The target was a putative MerR family transcriptional regulator from Nocardia, possibly only one domain of it. MerR proteins typically bind DNA through a helix-turn-helix domain and pair through a long helix.

Target sequence: MVSPHDAVPAAQAVYAISVAAELAGIGVQTLRLYEQHGLLTPARSAGGTRRYSGDDLTRLRRITTLTEEGVNLAAVARILELEDTVARLRAERDQLRDRRK

The starting binder was an antibody Fv, with a heavy and a light variable domain, each numbered sequentially from its first residue.

Starting heavy and light chains: VH: QVQLVQSGAEVKKPGASVKVSCKASGYTSPLDTFHWVRQAPGQGLEWMGTINQFFGKTNYAQKFQGRVSMTRDTSTSTVYMELSSLRYEDTAVYYCARRDFTEYSDDSDKLNARLDYWGQGTLVTVSS VL: QSVLTQPASVSGSPGQSITISCTGTSSGLGDDVYVSWYQQHPGKAPKLMIYEDSERPSGVSSRFSGSKSGNTASLTISGLQAEDEADYYCFSVDENNQYVFGGGTKLTVL

Co-folded model of the target and the binder:
Amino acid sequence: MVSPHDAVPAAQAVYAISVAAELAGIGVQTLRLYEQHGLLTPARSAGGTRRYSGDDLTRLRRITTLTEEGVNLAAVARILELEDTVARLRAERDQLRDRRK
Amino acid sequence: QVQLVQSGAEVKKPGASVKVSCKASGYTSPLDTFHWVRQAPGQGLEWMGTINQFFGKTNYAQKFQGRVSMTRDTSTSTVYMELSSLRYEDTAVYYCARRDFTEYSDDSDKLNARLDYWGQGTLVTVSS
Amino acid sequence: QSVLTQPASVSGSPGQSITISCTGTSSGLGDDVYVSWYQQHPGKAPKLMIYEDSERPSGVSSRFSGSKSGNTASLTISGLQAEDEADYYCFSVDENNQYVFGGGTKLTVL
């Protein structure tokens, strides 16, 4: 699990908007659009610039996957919420199944 | 120590396809972005495109749209570049290069063009 | 698509300083982008010499320095040595994630 690049904890915001855009293969203005639609809420540095966490990058990957499938931005937030709900319910189901043993 | 090891030289006929591999050794990172760059004999470097390991997203140079395909295998830290409909002018050394995403500057939103590690190159010769 | 223009060749004597220019359009080399520089010896892969306009990777001699002003980036090599004889390329990117190399400059050490 340890990266030779001194892995950054997933919650810590270290990536600039240009880095997040480069990683995701999208334009900087596309990332600003996602923020305007409430899909991402990156932190701000002391200088006021956007900083993305590893959690933000994971969420960005989920967003870009949906947009590439043709989902409009108005629907993306709802789909992500539903996906999160399904994951939570599956985890609860699996815990309940283990207890019955 | 990061190394990028590419597959061996290829000889292909016009109209064929070639697939070059690039394996990163030393560690894996889900955020690695790989670039493909070629150099025809006696010519300069020509950027072909990128693939990111975490997103799986490809970004191709306009010149190669429709002829190039980049894929990855995250379990082996290997990326691939396939160039189809080969022509004589596609004879070149094909390099993979890796973009290191160590972020320590918190004051810059500038676009960055940086290729930290390079493979040894793969000669592809297109001849009849 | 941005174009980065470099001189085809430059030359210098051992111990001298030389400068290689890389000139682009404002969209290619303006204040919003970083430039990197690569050295390539014959038959070898390129090597990163300068990134983020002026930063040196670990292991690169302080004889190499970079700067950028307006639409022109510059690579300066001081104390020129025979092993500096190589091809040199600048590299940049635009807001559409299209990357481009300069045409390359052959440095000859006389």
């Amino acid at each position: 699990m340890v990266s030779p690049h001194d892995a950054v904890p997933a919650a810590q915001a270290v990536y600039a908007i240009s880095v997040a855009a480069e990683l995701a293969g999208i334009g900087v203005q596309t990332l600003r659009l996602y923020e305007q639609h409430g899909l991402l809420t990156p932190a701000r540095s002391a200088g006021g610039t956007r900083r993305y966490s590893g959690d933000d990058l994971t969420r960005l990957r989920r967003i870009t996957t949906l947009t590439e499938e043709g989902v409009n931005l108005a629907a993306v937030a709802r789909i992500l919420e539903l996906e999160d709900t399904v994951a939570r319910l599956r985890a609860e189901r699996d815990q309940l199944r283990d207890r019955r043993k | 120590q990061v190394q990028l090891v590419q597959s061996g030289a290829e000889v292909k006929k016009p109209g064929a396809s070639v697939k070059v591999s690039c394996k990163a050794s030393g560690y894996t990172s889900p955020l690695d972005t790989f670039h493909w760059v070629r150099q025809a004999p006696g010519q300069g470097l020509e950027w072909m495109g990128t693939i990111n390991q975490f997103f799986g997203k490809t970004n191709y140079a306009q010149k190669f749209q429709g002829r190039v395909s980049m894929t990855r295998d995250t379990s082996t830290s290997t990326v691939y570049m396939e160039l189809s409909s080969l022509r004589y002018e596609d004879t070149a050394v094909y390099y993979c290069a890796r973009r290191d995403f160590t972020e320590y500057s918190d004051d810059s939103d500038k676009l960055n063009a940086r290729l930290d590690y390079w493979g040894q190159g793969t000669l592809v010769t297109v001849s009849s | 698509q941005s174009v980065l223009t470099q001189p085809a060749s430059v030359s210098g004597s051992p111990g001298q300083s030389i400068t290689i220019s890389c000139t682009g359009t404002s969209s290619g080399l303006g204040d919003d982008v970083y430039v990197s520089w690569y050295q390539q010896h014959p038959g070898k892969a390129p090597k990163l010499m300068i990134y983020e306009d002026s930063e040196r990777p670990s292991g690169v001699s302080s004889r190499f320095s970079g700067s950028k002003s307006g639409n022109t980036a510059s690579l300066t090599i001081s104390g020129l040595q025979a092993e500096d004889e190589a091809d040199y390329y600048c590299f940049s990117v635009d807001e559409n994630n299209q990357y481009v190399f300069g045409g390359g400059t052959k440095l000859t050490v006389l």

All structures and binding effects described here were computed; none was measured.

The site combined helical residues, including the target's E22, L23, A24, L57, R61 and E68, with the loop G25–G27 and the strand residues T49–R51. It offered a nonpolar patch around L23, acidic E22 and E68, and basic R50, R51 and R61. In the starting model, heavy L31, F54 and F55 covered the patch, heavy K57 paired with E68, heavy D109 paired with R51, and light N97 reached the loop.

### Variant 1: heavy F101Y/Y117S

The heavy mutations F101Y and Y117S left predicted affinity essentially unchanged, so the running best stayed as it was. F101 had lain against the target's V19, E22 and L23. Y101 kept V19 and L23 and hydrogen-bonded to E22, but the salt bridge from heavy R99 to E22 disappeared. Position 117 had no steady target contact in either model. The new polar contact may simply have offset the lost one.

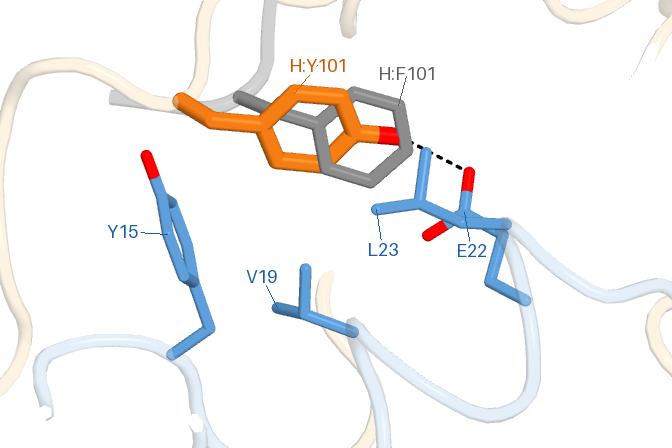
Heavy F101Y, with the old side chain in gray, the new one in orange and the target's Y15, V19, E22 and L23 in blue. In every panel, a dashed line is a polar contact in that particular model; only those that persist from model to model count as bonds in the text.

### Variant 2: heavy F54Y/F55I/S105T

Combining heavy F54Y, F55I and S105T was strongly disfavored by the calculation, and the running best was kept. F54 had touched the target's L57, T58 and R61, with a backbone hydrogen bond to R61; F55 had covered L23, A24, L60 and R61; S105 had only grazed R51. The variant's pose was too uncertain to compare contacts. Isoleucine's smaller, non-aromatic side chain may have filled the patch less well, but the three mutations were not separated.

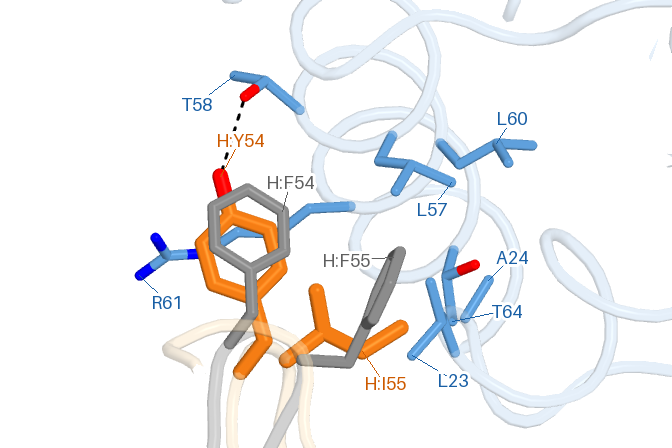
Heavy F54Y and F55I near the target's L23, A24, L57, T58, L60, R61 and T64.

### Variant 3: heavy K57R/Y104V

With heavy K57R and Y104V, predicted affinity rose, and both mutations were carried forward. K57 had touched the target's A24 and formed a salt bridge with E68. R57 kept that salt bridge, added a side-chain hydrogen bond to the backbone of A24 and lay against T64. Y104 had no steady contact, while V104 lightly met H5. Arginine's capacity for several hydrogen bonds alongside its charge probably helped.

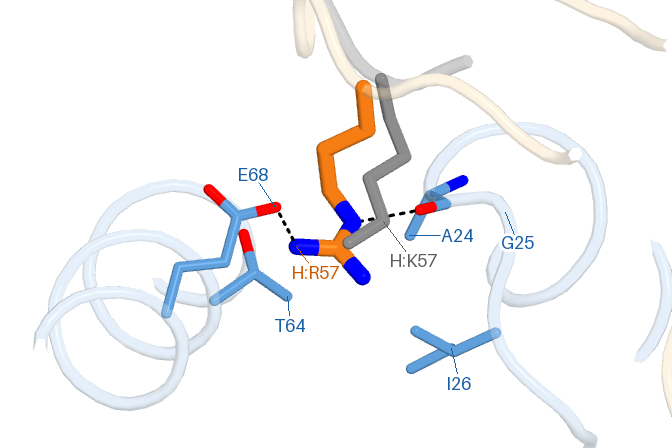
Heavy K57R beside the target's A24, G25, I26, T64 and E68.

### Variant 4: light D31K/N96D

The light-chain mutations D31K and N96D made no appreciable difference to predicted binding, and neither was adopted. Neither position had a steady target contact before or after. That fits the flat result, even though both mutations changed charge.

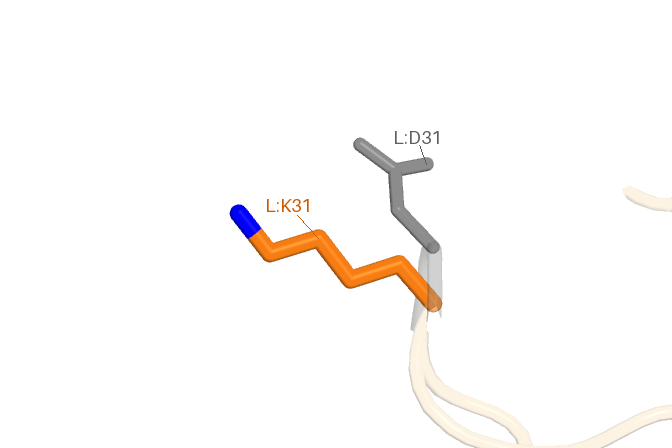
Light D31K, with no target residue close enough to be drawn.

### Variant 5: heavy V104N/D109R, light N97E

Heavy V104N and D109R, joined by light N97E, were predicted to impair binding severely; the running best stood. V104 had lightly touched the target's H5. D109 had contacted I17 and formed a salt bridge with R51, and the side chain of light N97 had hydrogen-bonded to the backbone of A21 and I26. No reliable pose emerged for the variant. Placing arginine near R51 would swap attraction for repulsion, a plausible contributor among three changes.

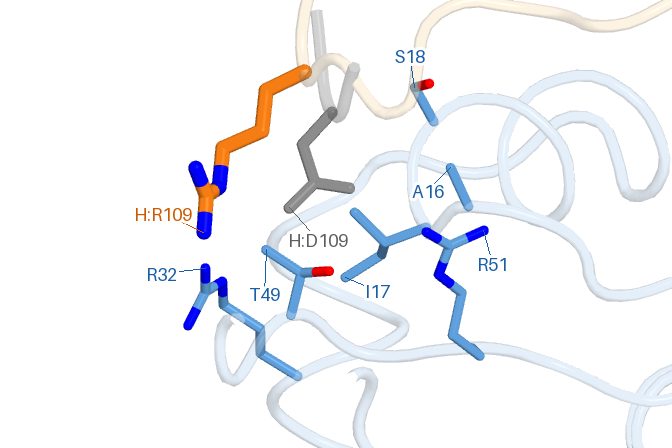
Heavy D109R near the target's A16, I17, S18, R32, T49 and R51.

### Variant 6: heavy L31F/F55L, light Y99N

For heavy L31F and F55L with light Y99N, predicted affinity fell steeply, and the running best was unchanged. L31 had touched the target's H5, Y15, L23 and L57; F55 had covered L23, A24, L57, L60 and R61; light Y99 had brushed E22. The new pose could not be trusted, so the fate of these contacts is unknown. Leucine is smaller than phenylalanine and may have covered less of the patch at position 55.

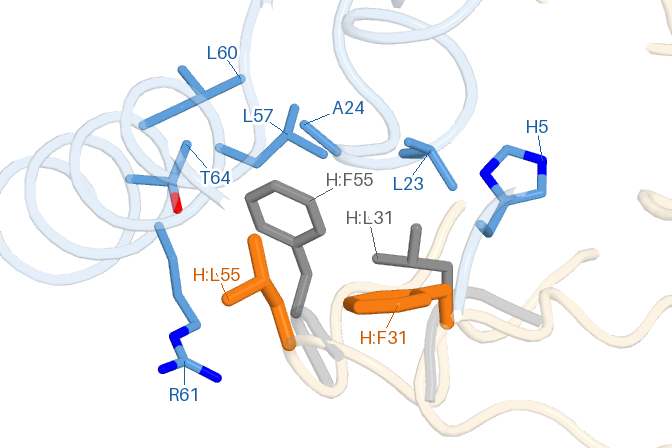
Heavy L31F and F55L, laid onto the earlier design's pose, near the target's H5, L23, A24, L57, L60, R61 and T64.

### Variant 7: heavy P30I/T102R, light N97I

The combination of heavy P30I and T102R with light N97I was favored by the calculation and became the running best. Light I97 gave up N97's hydrogen bonds to the backbone of the target's A21 and I26, but rested against A21, G25 and I26. On the heavy chain, P30's faint contact with D6 and T102's backbone hydrogen bond to H5 were lost, while L111 gained contact with S18. Isoleucine's nonpolar side chain probably suited A21 and I26, though the gain belongs to the set.

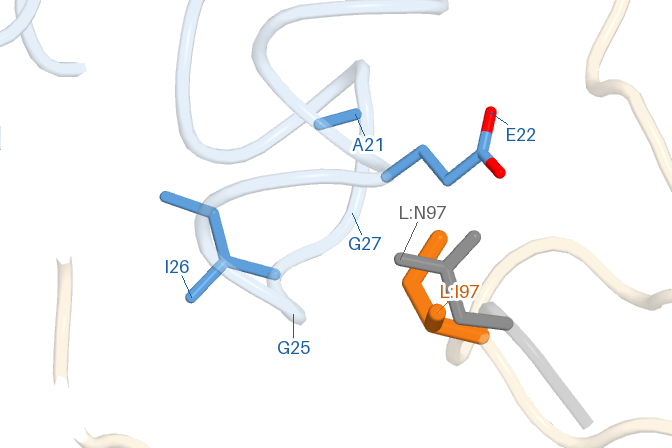
Light N97I at the target's A21, E22, G25, I26 and G27.

### Variant 8: heavy N52S, light G28Y/D31K

Heavy N52S, light G28Y and light D31K together were predicted to improve binding, and all three entered the running best. S52 kept N52's contact with the target's L23, and neither light position gained a steady one. The binder settled differently, however: heavy T33 now touched E22, heavy H35 hydrogen-bonded to it, and R57 regained A24. In exchange, F54 lost L57, R99 lost its salt bridge with E22, and F101 left E22. These mixed changes do not clearly explain the gain.

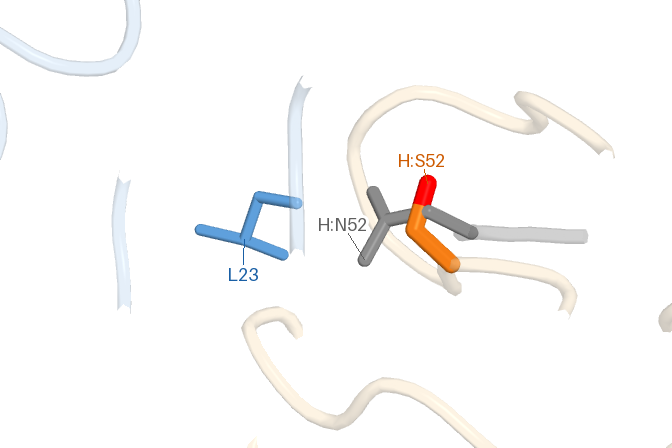
Heavy N52S beside the target's L23.

### Variant 9: heavy T28K/L111K, light Y99K

Heavy T28K and L111K, with light Y99K, lowered predicted affinity, leaving the running best in place. K28 only grazed the target's D6. K111 lost L111's contact with V28, and light K99 lost Y99's hydrogen bond to E22. In a shifted pose, T33 and H35 also left E22 and S52 left L23, while F54 regained L57 and R57 reached G25. Replacing nonpolar leucine with charged lysine beside V28 may have contributed.

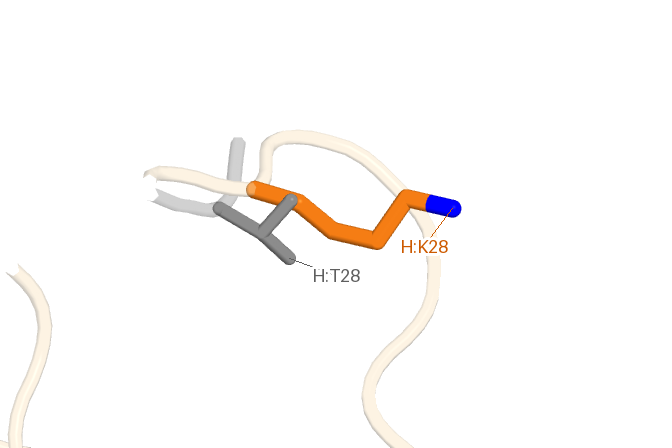
Heavy T28K, with the old binder laid onto the new pose and no target residue close enough to be drawn.

### Variant 10: heavy R57K/R102S/D106Y

The heavy mutations R57K, R102S and D106Y were disfavored together, and the running best was retained. K57 still touched the target's A24 and bridged to E68, but lost the hydrogen bond to A24's backbone. R102's slight contact with H5 vanished, whereas Y106 gained firmer contact with R51, including a backbone hydrogen bond. The pose shifted too: T33 and H35 left E22 and L31 left L57, while F54 met L57 and F101 met E22 and L23. Lysine's more limited hydrogen bonding is one possible reason for the drop.

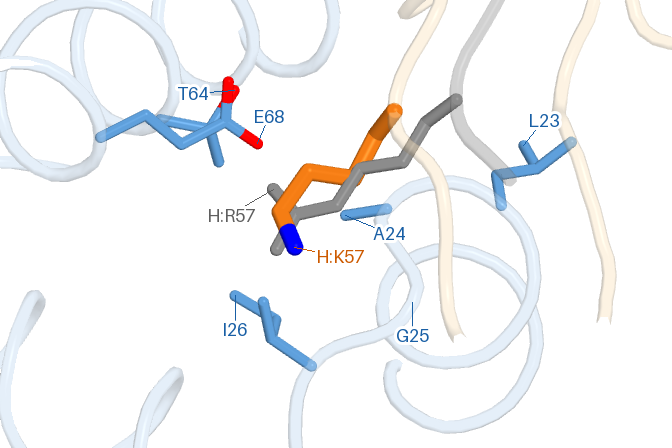
Heavy R57K near the target's L23, A24, G25, I26, T64 and E68.

### Variant 11: heavy S52R/F55E/L111R

Introducing heavy S52R, F55E and L111R was predicted to damage binding badly, so none was kept. S52 had touched the target's L23, F55 had covered L23, A24, L60 and R61, and L111 had met V28. The replacement pose was unreliable. Putting charged side chains against these largely nonpolar surfaces probably carried a cost, but the variant cannot say which mattered most.

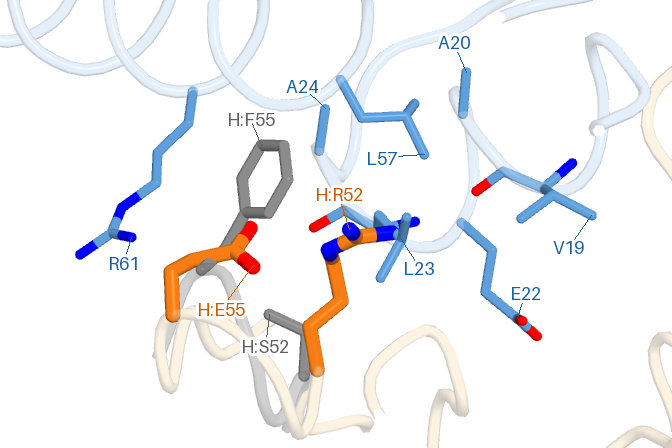
Heavy S52R and F55E, laid onto the earlier design's pose, near the target's V19, A20, E22, L23, A24, L57 and R61.

### Variant 12: heavy S52V/V104E, light E95Y

Predicted affinity dropped sharply with heavy S52V and V104E plus light E95Y, and the running best remained. Light E95 had been well engaged: its backbone hydrogen-bonded with that of the target's G27, and its side chain with the backbone of V28 and Q29. S52 had touched L23, and V104 had touched R51. Without a dependable pose, the losses cannot be traced, but tyrosine lacks the carboxylate that made E95's side-chain hydrogen bonds.

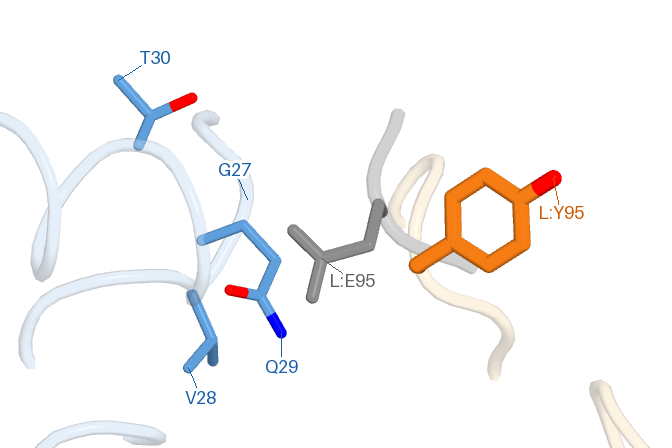
Light E95Y near the target's G27, V28, Q29 and T30.

### Variant 13: heavy V104L/D109R

Heavy V104L and D109R reduced predicted affinity, and the running best held. D109 had touched the target's I17, T49 and R50, with a salt bridge to R50 and a hydrogen bond to its backbone; R109 merely skimmed S18. L104 lost V104's contact with R51. T33 and H35 left E22 and L31 left L57, although R99 regained its salt bridge with E22, F54 met L57 and F101 met L23. Like charges at R109 and R50 offer a likely partial explanation.

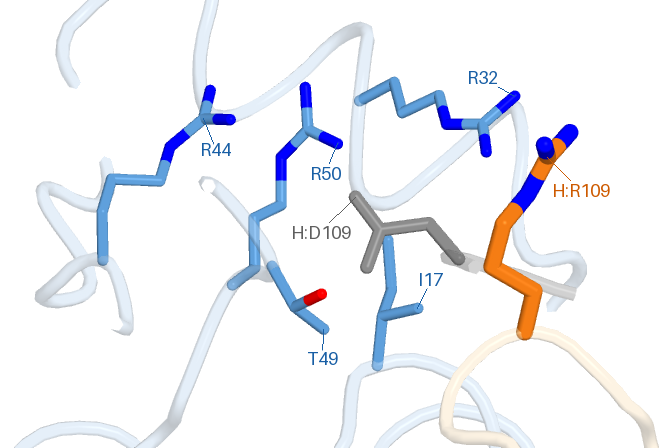
Heavy D109R near the target's I17, R32, R44, T49 and R50.

### Variant 14: heavy G26Y, light I97R

Heavy G26Y with light I97R was heavily disfavored, so the running best did not change. Y26 made only slight contact with the target's M1. Light R97 hydrogen-bonded to the backbone of I26, but gave up I97's nonpolar contact with G25 and I26. The pose moved as well: T33 and H35 left E22 and S52 left L23, while R99 and F101 returned to E22 and F54 to L57. A charged side chain probably suited the spot beside I26 less well.

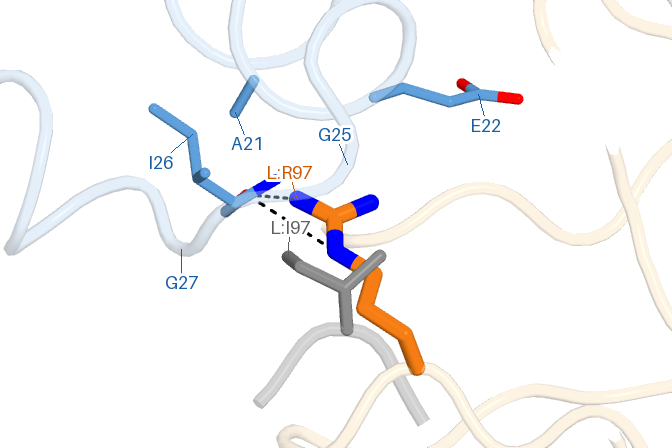
Light I97R near the target's A21, E22, G25, I26 and G27.

### Variant 15: heavy I30L/L31Y/N112R

The heavy mutations I30L, L31Y and N112R brought a large fall in predicted affinity and were not adopted. Y31 still touched the target's Y15, L23 and L57, and positions 30 and 112 kept their faint contacts with D6 and S18. Elsewhere, R99 lost a hydrogen bond to S18, F101 lost V19 and D109 lost packing against R50, while S29, F54 and R57 gained contacts with D6, L57 and T64. The contacts do not account for so large a fall.

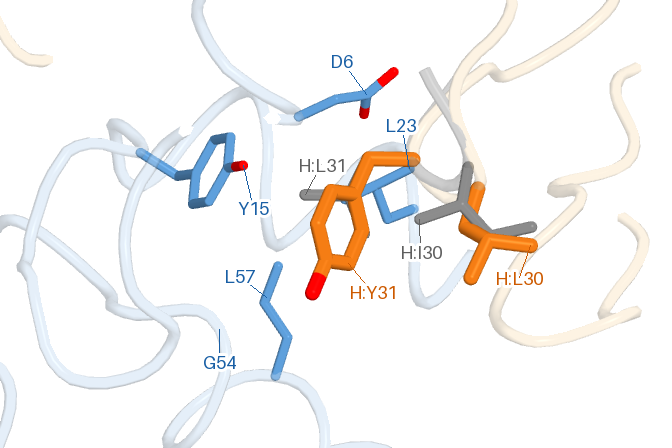
Heavy I30L and L31Y near the target's D6, Y15, L23, G54 and L57.

### Final design and what the target favors

The overall best was the design from variant 8, predicted to bind far better than the start. It carried heavy P30I, N52S, K57R, T102R and Y104V, and light G28Y, D31K and N97I.

Final heavy and light chains: VH: QVQLVQSGAEVKKPGASVKVSCKASGYTSILDTFHWVRQAPGQGLEWMGTISQFFGRTNYAQKFQGRVSMTRDTSTSTVYMELSSLRYEDTAVYYCARRDFREVSDDSDKLNARLDYWGQGTLVTVSS VL: QSVLTQPASVSGSPGQSITISCTGTSSYLGKDVYVSWYQQHPGKAPKLMIYEDSERPSGVSSRFSGSKSGNTASLTISGLQAEDEADYYCFSVDENIQYVFGGGTKLTVL

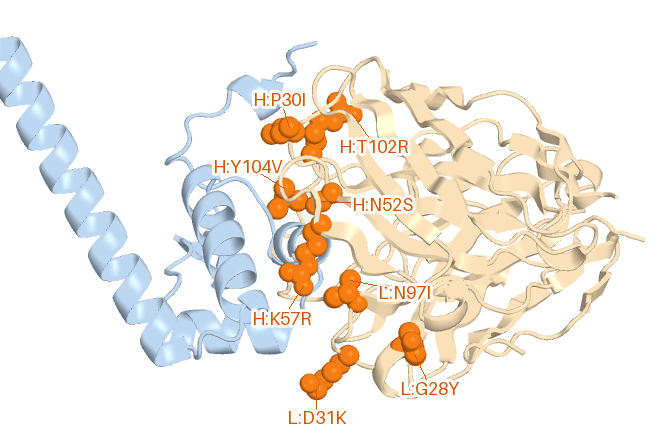
The whole final complex, with the target in pale blue, the binder in pale orange and the side chains that differ from the start as orange spheres.

The predictions favor a nonpolar core on the target's L23, A24, L57 and L60. Heavy F55 and L31 supply it: isoleucine, leucine and glutamate at 55, and phenylalanine and tyrosine at 31, all appeared in variants that fell far, though never alone. Serine at heavy 52 accompanied a gain; arginine and valine there accompanied losses.

Around that core, charge should match. Heavy 57 wants a positive side chain for E68, with arginine favored over lysine in both directions tested, always alongside other mutations. Heavy 109 wants aspartate facing R50 and R51; arginine there accompanied losses twice. E22 is best met with polar partners such as heavy H35 and light Y99.

At the G25–Q29 turn, the predictions favor keeping light E95 for its hydrogen bonds and a nonpolar side chain at light 97, where glutamate and arginine accompanied large falls. Heavy L111, near V28, is best left nonpolar, since lysine and arginine both came with losses. Light 31 and 96, away from the target, appear tolerant. Above all, avoid burying charge against the nonpolar patch or placing positive side chains beside the target's arginines.